Tuning a helical minibinder against p53 and DNA damage-regulated protein 1

A glutamine on a short loop between two strands is the landmark of this site on Trichinella p53 and DNA damage-regulated protein 1. Both helices of the 63-residue starting binder reach it. Every structure and outcome here is computed, and none has been tested by experiment.

Target: MEIEKNEHVAKQTEIEIAAEEVLMYRAELLELDRKRQSNREGLRALQKMDNDDKVWILLGQSFIKIPVEKALKAYQQEKLNIEKKVNECRDDTKNKVDLLCKLEGAENRLAGFNLKSLNQEEAKTIKWK

Starting binder: SEKERRIAKLESKLQDSREGAIILMMFIAEEDSEEVKKELKEALEIVLKKVEKFDRMIEKVSQ

Computed backbone of the complex, before any changes:
Amino acid sequence: MEIEKNEHVAKQTEIEIAAEEVLMYRAELLELDRKRQSNREGLRALQKMDNDDKVWILLGQSFIKIPVEKALKAYQQEKLNIEKKVNECRDDTKNKVDLLCKLEGAENRLAGFNLKSLNQEEAKTIKWK
Amino acid sequence: SEKERRIAKLESKLQDSREGAIILMMFIAEEDSEEVKKELKEALEIVLKKVEKFDRMIEKVSQ
Repeated sequence: MEIEKNEHVAKQTEIEIAAEEVLMYRAELLELDRKRQSNREGLRALQKMDNDDKVWILLGQSFIKIPVEKALKAYQQEKLNIEKKVNECRDDTKNKVDLLCKLEGAENRLAGFNLKSLNQEEAKTIKWK
Repeated sequence: SEKERRIAKLESKLQDSREGAIILMMFIAEEDSEEVKKELKEALEIVLKKVEKFDRMIEKVSQ
């Protein structure tokens, strides 16, 4: 009883940790998608502007005024960075979902095995219908 | 803890500031126009002051 109880608690703790991490990565994906959309809108606006103009942008936690050409380059670099982060976060989410499925699947298989064993013994000793 | 969450948030902002400074330094290195270089250097100074600010804020919170 103590050994089995400790194993069950440890397994449930692993499942809860994995589930929390999946939720964390999902929240990060939502934020990255917001940044991607904002970046796309910024690129569209910049592409309509004259390269001889200057524009205020947010770069490095600072509002700075730079030529449109440089702003375009900065937004293009950020676009690539965002796509890289999305792919990494998507891969991390998939790995954690796979881990969660294995942990829950192992728990379900143990429960299913116990039910099968009980039903077999019950069938042998109890005449059904 | 709350202290650890504040430090993590400040470190994220610090990293953003450092990345912005690097981008500006690359633009300065590529730029041939001395007038445009001067403008980019002024922008870099603004971003570098932000880097220093976040460094000091992290130091203060860590105490």

That glutamine is the target's Q61. Beside it, the target's strands offer hydrophobic L59 and I64, and a helix carries K70, K73 and A74. Each round mutates the working design, the best binder so far, and is judged against it.

Round 1 makes L24F, E31K and L40H, which, from what the model says, likely diminish binding sharply. No reliable pose emerges. Binder L24 rests on target L59 and I64, where a ring may not fit, while loop residue E31 and helix 2 residue L40 meet target K70. E31K would turn a salt bridge into repulsion.

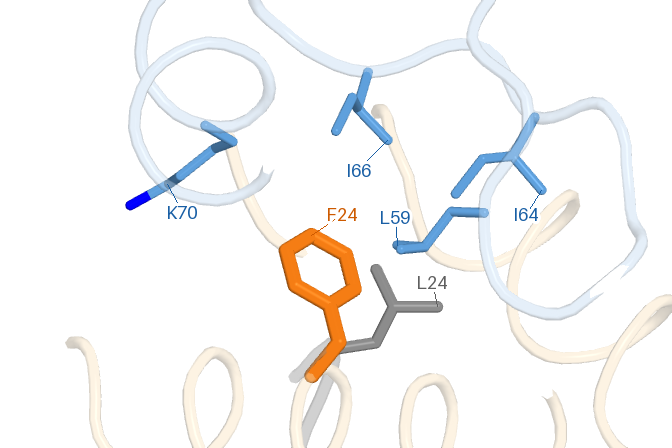
L24F overlaid on the earlier pose near target L59 and I64, with the old side chain gray, the new one orange and target residues blue. These views use one predicted model apiece and draw its polar contacts as dashes; the text goes by what most predictions agree on, which may be fewer bonds.

For round 2's K13G, S17T and L40A variant, predicted affinity declines steeply, and its placement is uncertain. In helix 1, binder K13 lies against target Q61 and S17 hydrogen-bonds to the backbone of target G60. Glycine removes a side chain and may loosen the helix.

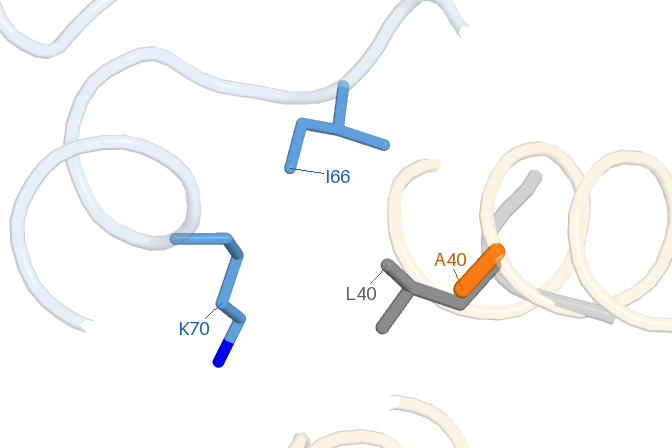
L40A overlaid on the earlier pose beside target I66 and K70.

Upon D16K, F27K and I46M in round 3, the complex is predicted to form much less readily, without a dependable pose. Binder D16 hydrogen-bonds to target Q61, I46 touches target I64, and F27 covers target K70, K73 and A74. A lysine at 27 would bring positive charge among lysines.

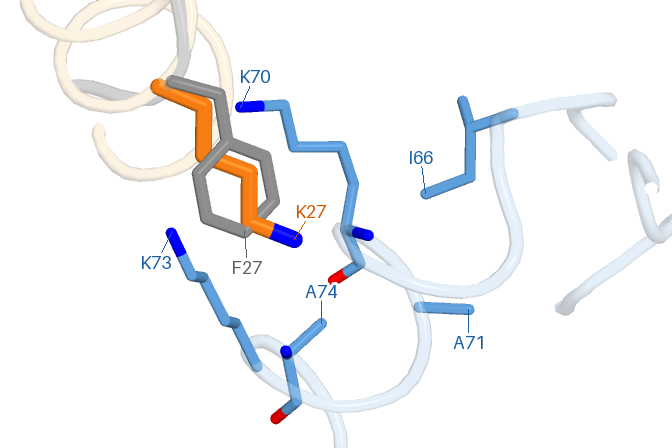
F27K overlaid on the earlier pose near target K70, K73 and A74.

Round 4 tests L40A alone, and the model says it likely weakens binding greatly. The binder no longer docks convincingly. Alanine probably cannot reach target K70 as leucine does, and may also leave a gap between the binder's helices. This mutation could account for round 2 by itself.

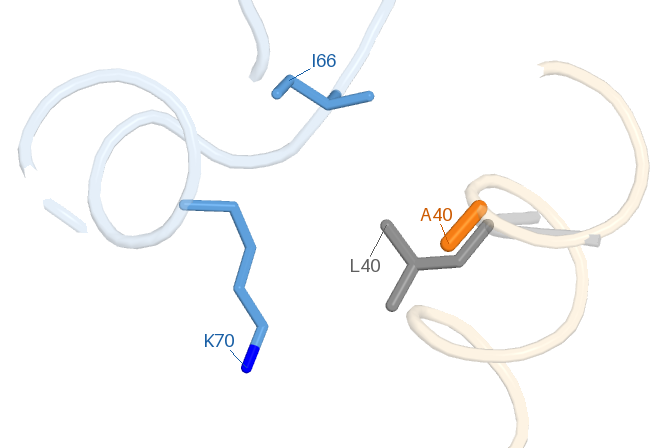
The single mutation L40A overlaid on the earlier pose by target I66 and K70.

For round 5's S17L, F27Q and V36E variant, modelled affinity falls far, with no clear pose. Leucine cannot make binder S17's side-chain bond to target G60, and glutamine offers target A74 less hydrophobic surface than F27 does. Binder V36, in helix 2, only grazes target P67 and K70.

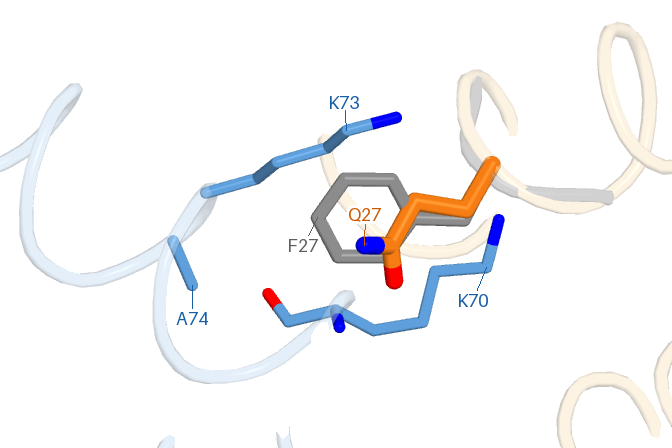
F27Q overlaid on the earlier pose near target K70, K73 and A74.

Upon E39D in round 6, the complex is predicted to form about as readily. The shorter acid in helix 2 keeps the salt bridge to target K54, probably because lysine is flexible enough to adjust. The working design stays unchanged.

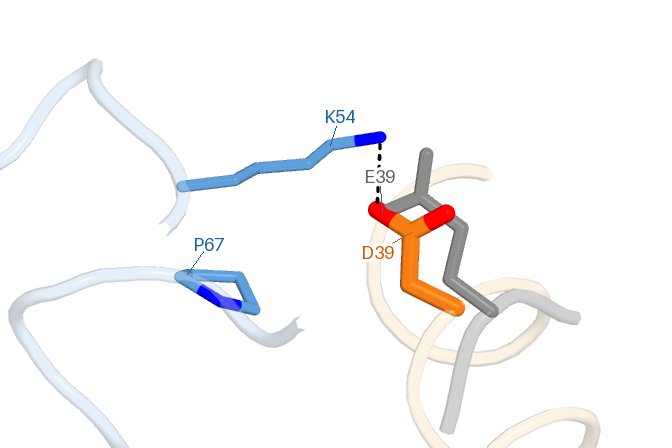
E39D beside target K54 and P67.

Round 7 makes I23M, E30Q and I46Y, which the model says likely diminish binding markedly. Binder M23 settles on target A74 and Q77, position 30 still has no steady partner, and Y46 meets target S62 instead of I64. Binder K50 gains a bond to the Q61 backbone, but S17 loses its bond to G60, and D16 and L40 lose packing. The new contacts apparently do not repay those losses.

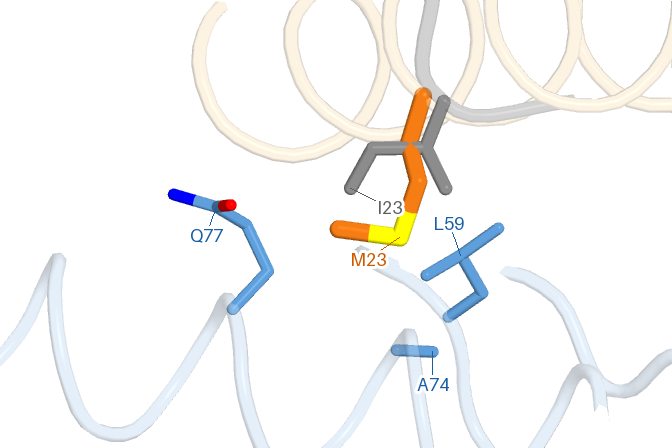
I23M near target L59, A74 and Q77.

For round 8's E30K, I46V and F54W variant, predicted affinity drops heavily and the pose is unresolved. In helix 2, valine shortens the reach of binder I46 toward target I64, while tryptophan enlarges F54 beside target Q61. Binder E30 has no lasting contact to lose.

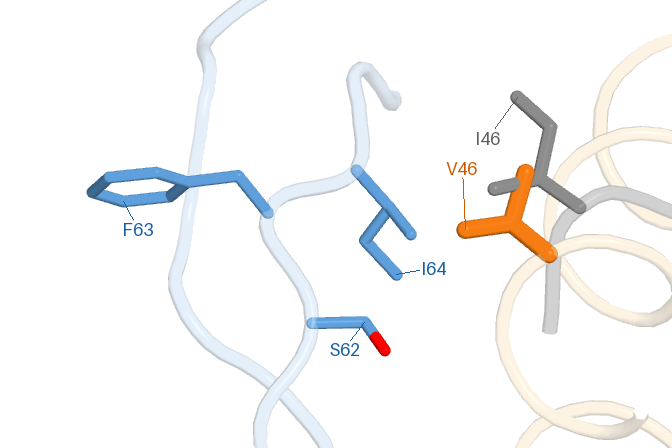
I46V near target S62, F63 and I64.

Upon K13Y, I23E and F54I in round 9, the complex is expected to form far less readily, with no trustworthy pose. Binder K13 and F54 both lean on target Q61, and both change shape. I23E also puts a charge near hydrophobic target L59 and A74, which may be costly.

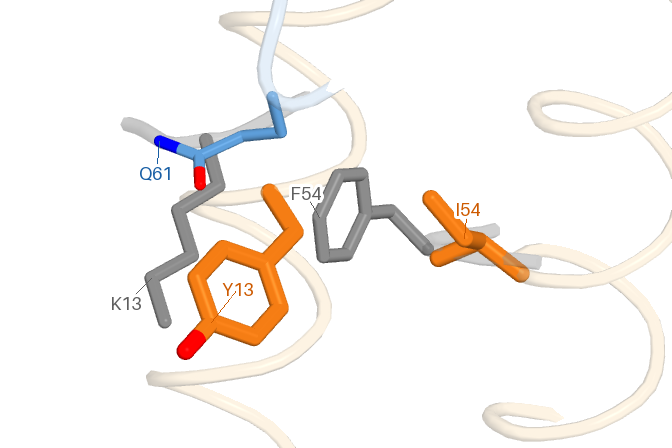
K13Y and F54I around target Q61.

Round 10 brings K13N, G20Y and E39W, and the model says binding likely suffers badly. It cannot place the variant reliably. Binder G20 skims target L59 and G60, perhaps leaving no room for tyrosine. Tryptophan gives up E39's salt bridge to target K54, and asparagine shortens K13's reach toward Q61.

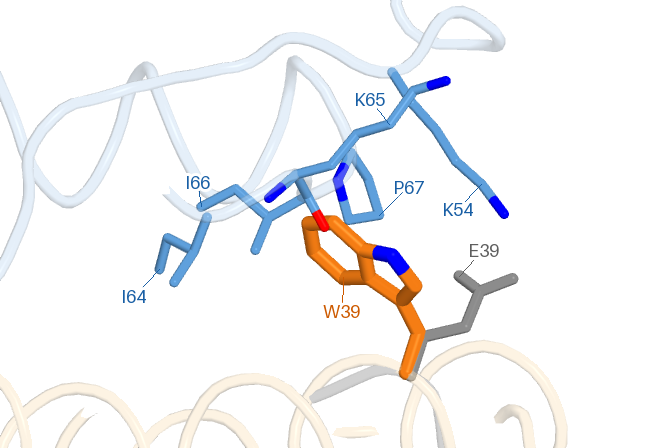
E39W overlaid on the earlier pose near target K54, I64 and P67.

For round 11's E39L, A43F and K50F variant, computed affinity declines sharply, again without a settled pose. Leucine cannot pair with target K54. Rings replace binder A43, against target I64, and K50, against target Q61, and may crowd helix 2 away from the strand.

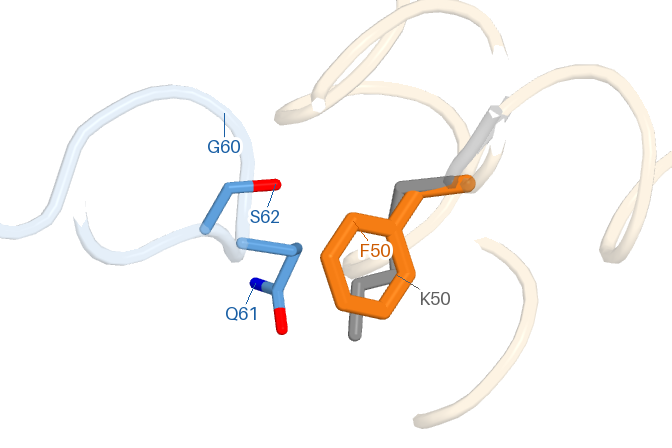
K50F overlaid on the earlier pose near target G60, Q61 and S62.

Upon L40R, A43F and I46V in round 12, the complex is predicted to form much less readily, and its geometry is uncertain. Arginine would put positive charge next to target K70, while binder positions 43 and 46 both change size against target I64. Any of these could be responsible.

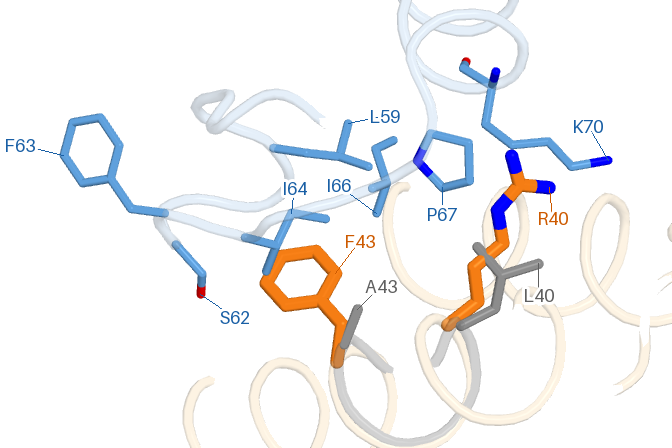
A43F and L40R overlaid on the earlier pose near target I64, I66 and K70.

Round 13 tests A8F, which, from what the model says, likely enhances binding. Binder A8, early in helix 1, has no steady contact, whereas F8 lies on target M24, Y25 and E28. The ring probably buries surface that alanine cannot reach. Binder S1 now hydrogen-bonds to target E20 through backbone and R5 forms a salt bridge with it, although E4 also comes near that like charge. Binder L40's packing on K70 fades, so that contact alone may not explain round 4. A8F enters the working design.

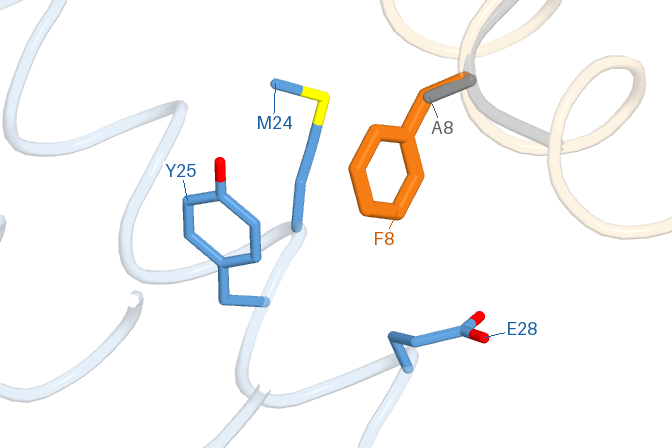
A8F near target M24, Y25 and E28, with the old binder overlaid on the new pose.

For round 14's R5S, K13R and V47T variant, predicted affinity falls steeply. Serine gives up binder R5's salt bridge to target E20 and most of its contact with M24. R13 still meets target Q61, while T47 in helix 2 brushes only target S62, losing valine's light touch on L59, G60 and I64. Binder S12 and S17 lose their hydrogen bonds to target E28 and G60, which new bonds from E30 and K50 apparently cannot offset.

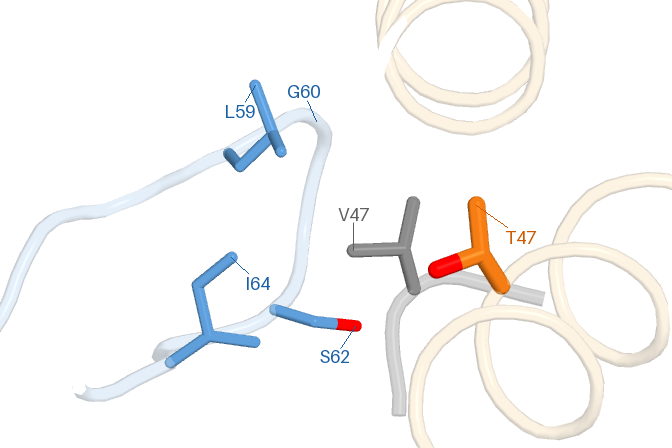
V47T near target L59, G60, S62 and I64.

Upon F8L, E19M and F27Y in round 15, the complex is predicted to form far less readily. Binder L8 does not hold the target M24 patch, and the S1 and R5 bonds to target E20 vanish. M19 loses E19's salt bridge to target K85 and its contact with N81. Y27 stays on target K70 and K73 and hydrogen-bonds to the A74 backbone, so the losses at 8 and 19 are the likelier causes.

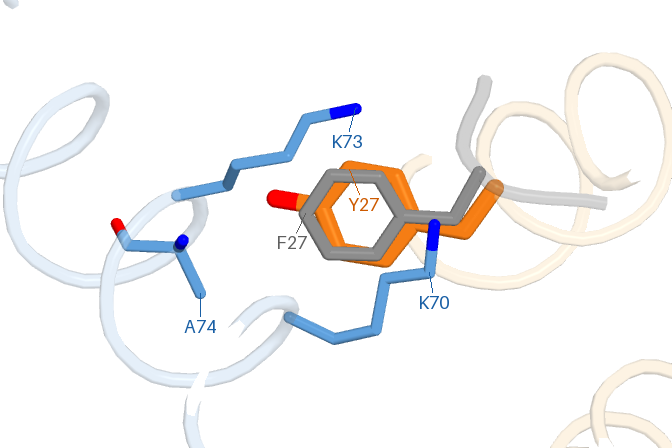
F27Y near target K70, K73 and A74.

Round 16 makes F27Y, E39W and F54N, and the model says binding likely weakens greatly. No credible pose results. The binder again forfeits its salt bridge to target K54, and asparagine removes the ring against target Q61. Tyrosine's own effect remains unknown.

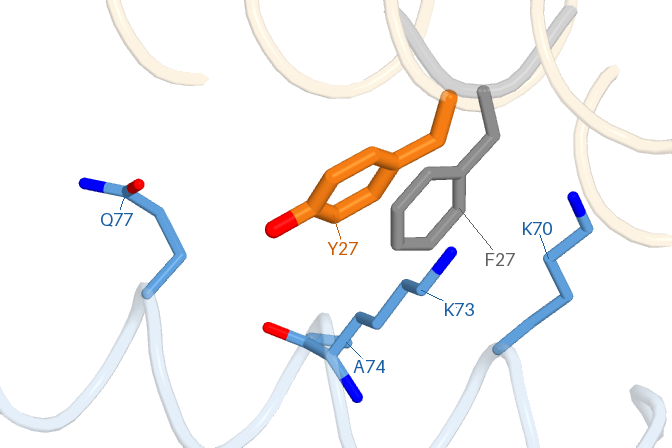
F27Y overlaid on the earlier pose near target K70, K73, A74 and Q77.

For round 17's D16A, L40S and A43V variant, modelled affinity declines heavily and docking is uncertain. In the working design, binder D16 forms salt bridges with target K35 and K85 as well as its bond to Q61, and alanine can make none of these. Serine shrinks position 40, and valine may crowd target I64.

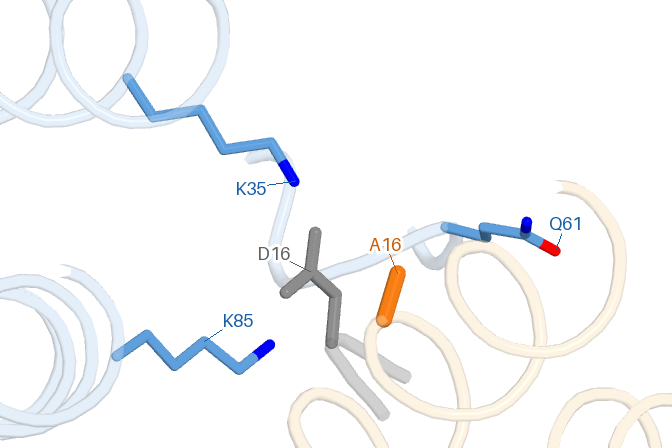
D16A near target K35, Q61 and K85.

Upon E4R, E19D and F27L in round 18, the complex is predicted to form more readily. Binder R4 replaces a like-charge encounter with a salt bridge to target E20 and lies along I17 and M24. D19 keeps the bridge to target K85 but leaves N81, and L27 keeps K70 and K73 but leaves A74. Binder I23, E30 and V36 gain contacts with target E78, K73 and K70, respectively. The charge reversal is a plausible cause, though it is never tested alone. All three mutations are kept.

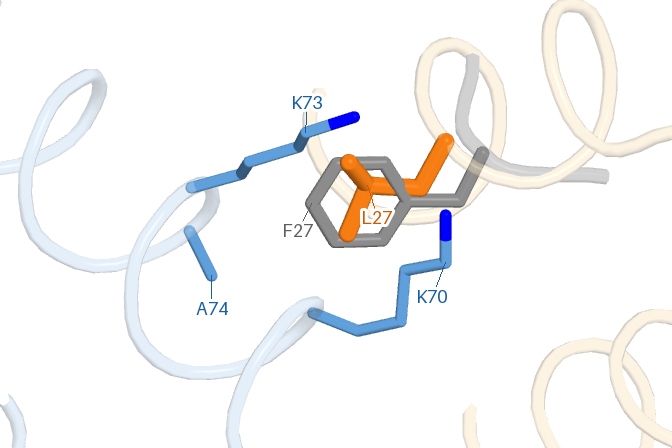
F27L near target K70, K73 and A74.

The best design therefore carries E4R, A8F, E19D and F27L. It has a confidently modelled interface and is predicted to bind far better than the start.

Final binder: SEKRRRIFKLESKLQDSRDGAIILMMLIAEEDSEEVKKELKEALEIVLKKVEKFDRMIEKVSQ

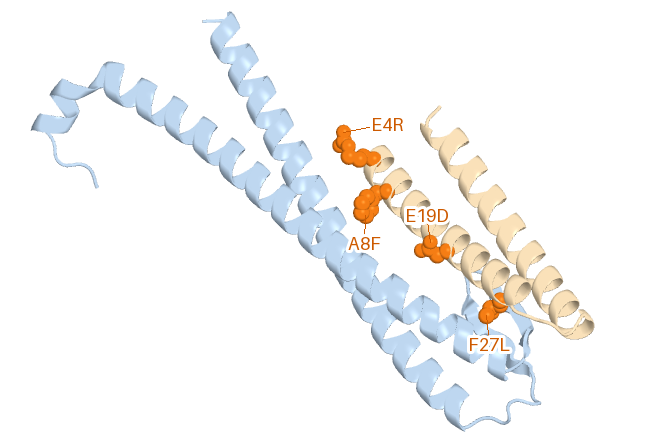
The final complex, with the target pale blue, the binder pale orange and the mutated side chains as orange spheres.

The predictions favor a binder whose first helix reaches target M24 and Y25 with an aromatic ring at position 8, the only gain traced to a single mutation. They also favor matching charges: arginines at binder 4 and 5 for target E20, and acids at 16, 19, 30, 31 and 39 for the target's lysines. Either glutamate or aspartate appears to serve at 19 and 39.

In the middle, the favored binder keeps hydrophobic side chains at 23, 24, 27, 40 and 46, with a small one at 43, over target L59, I64, I66 and the stems of K70 and K73. It keeps S17 bonded to target G60, and K13, D16, K50 and F54 around Q61. The predictions argue most directly against trimming L40 to alanine. With less certainty, because the mutations come in groups, they also argue against bulk at binder 20 and 43, positive charge facing the target's lysines, and stripping the acids that pair with them.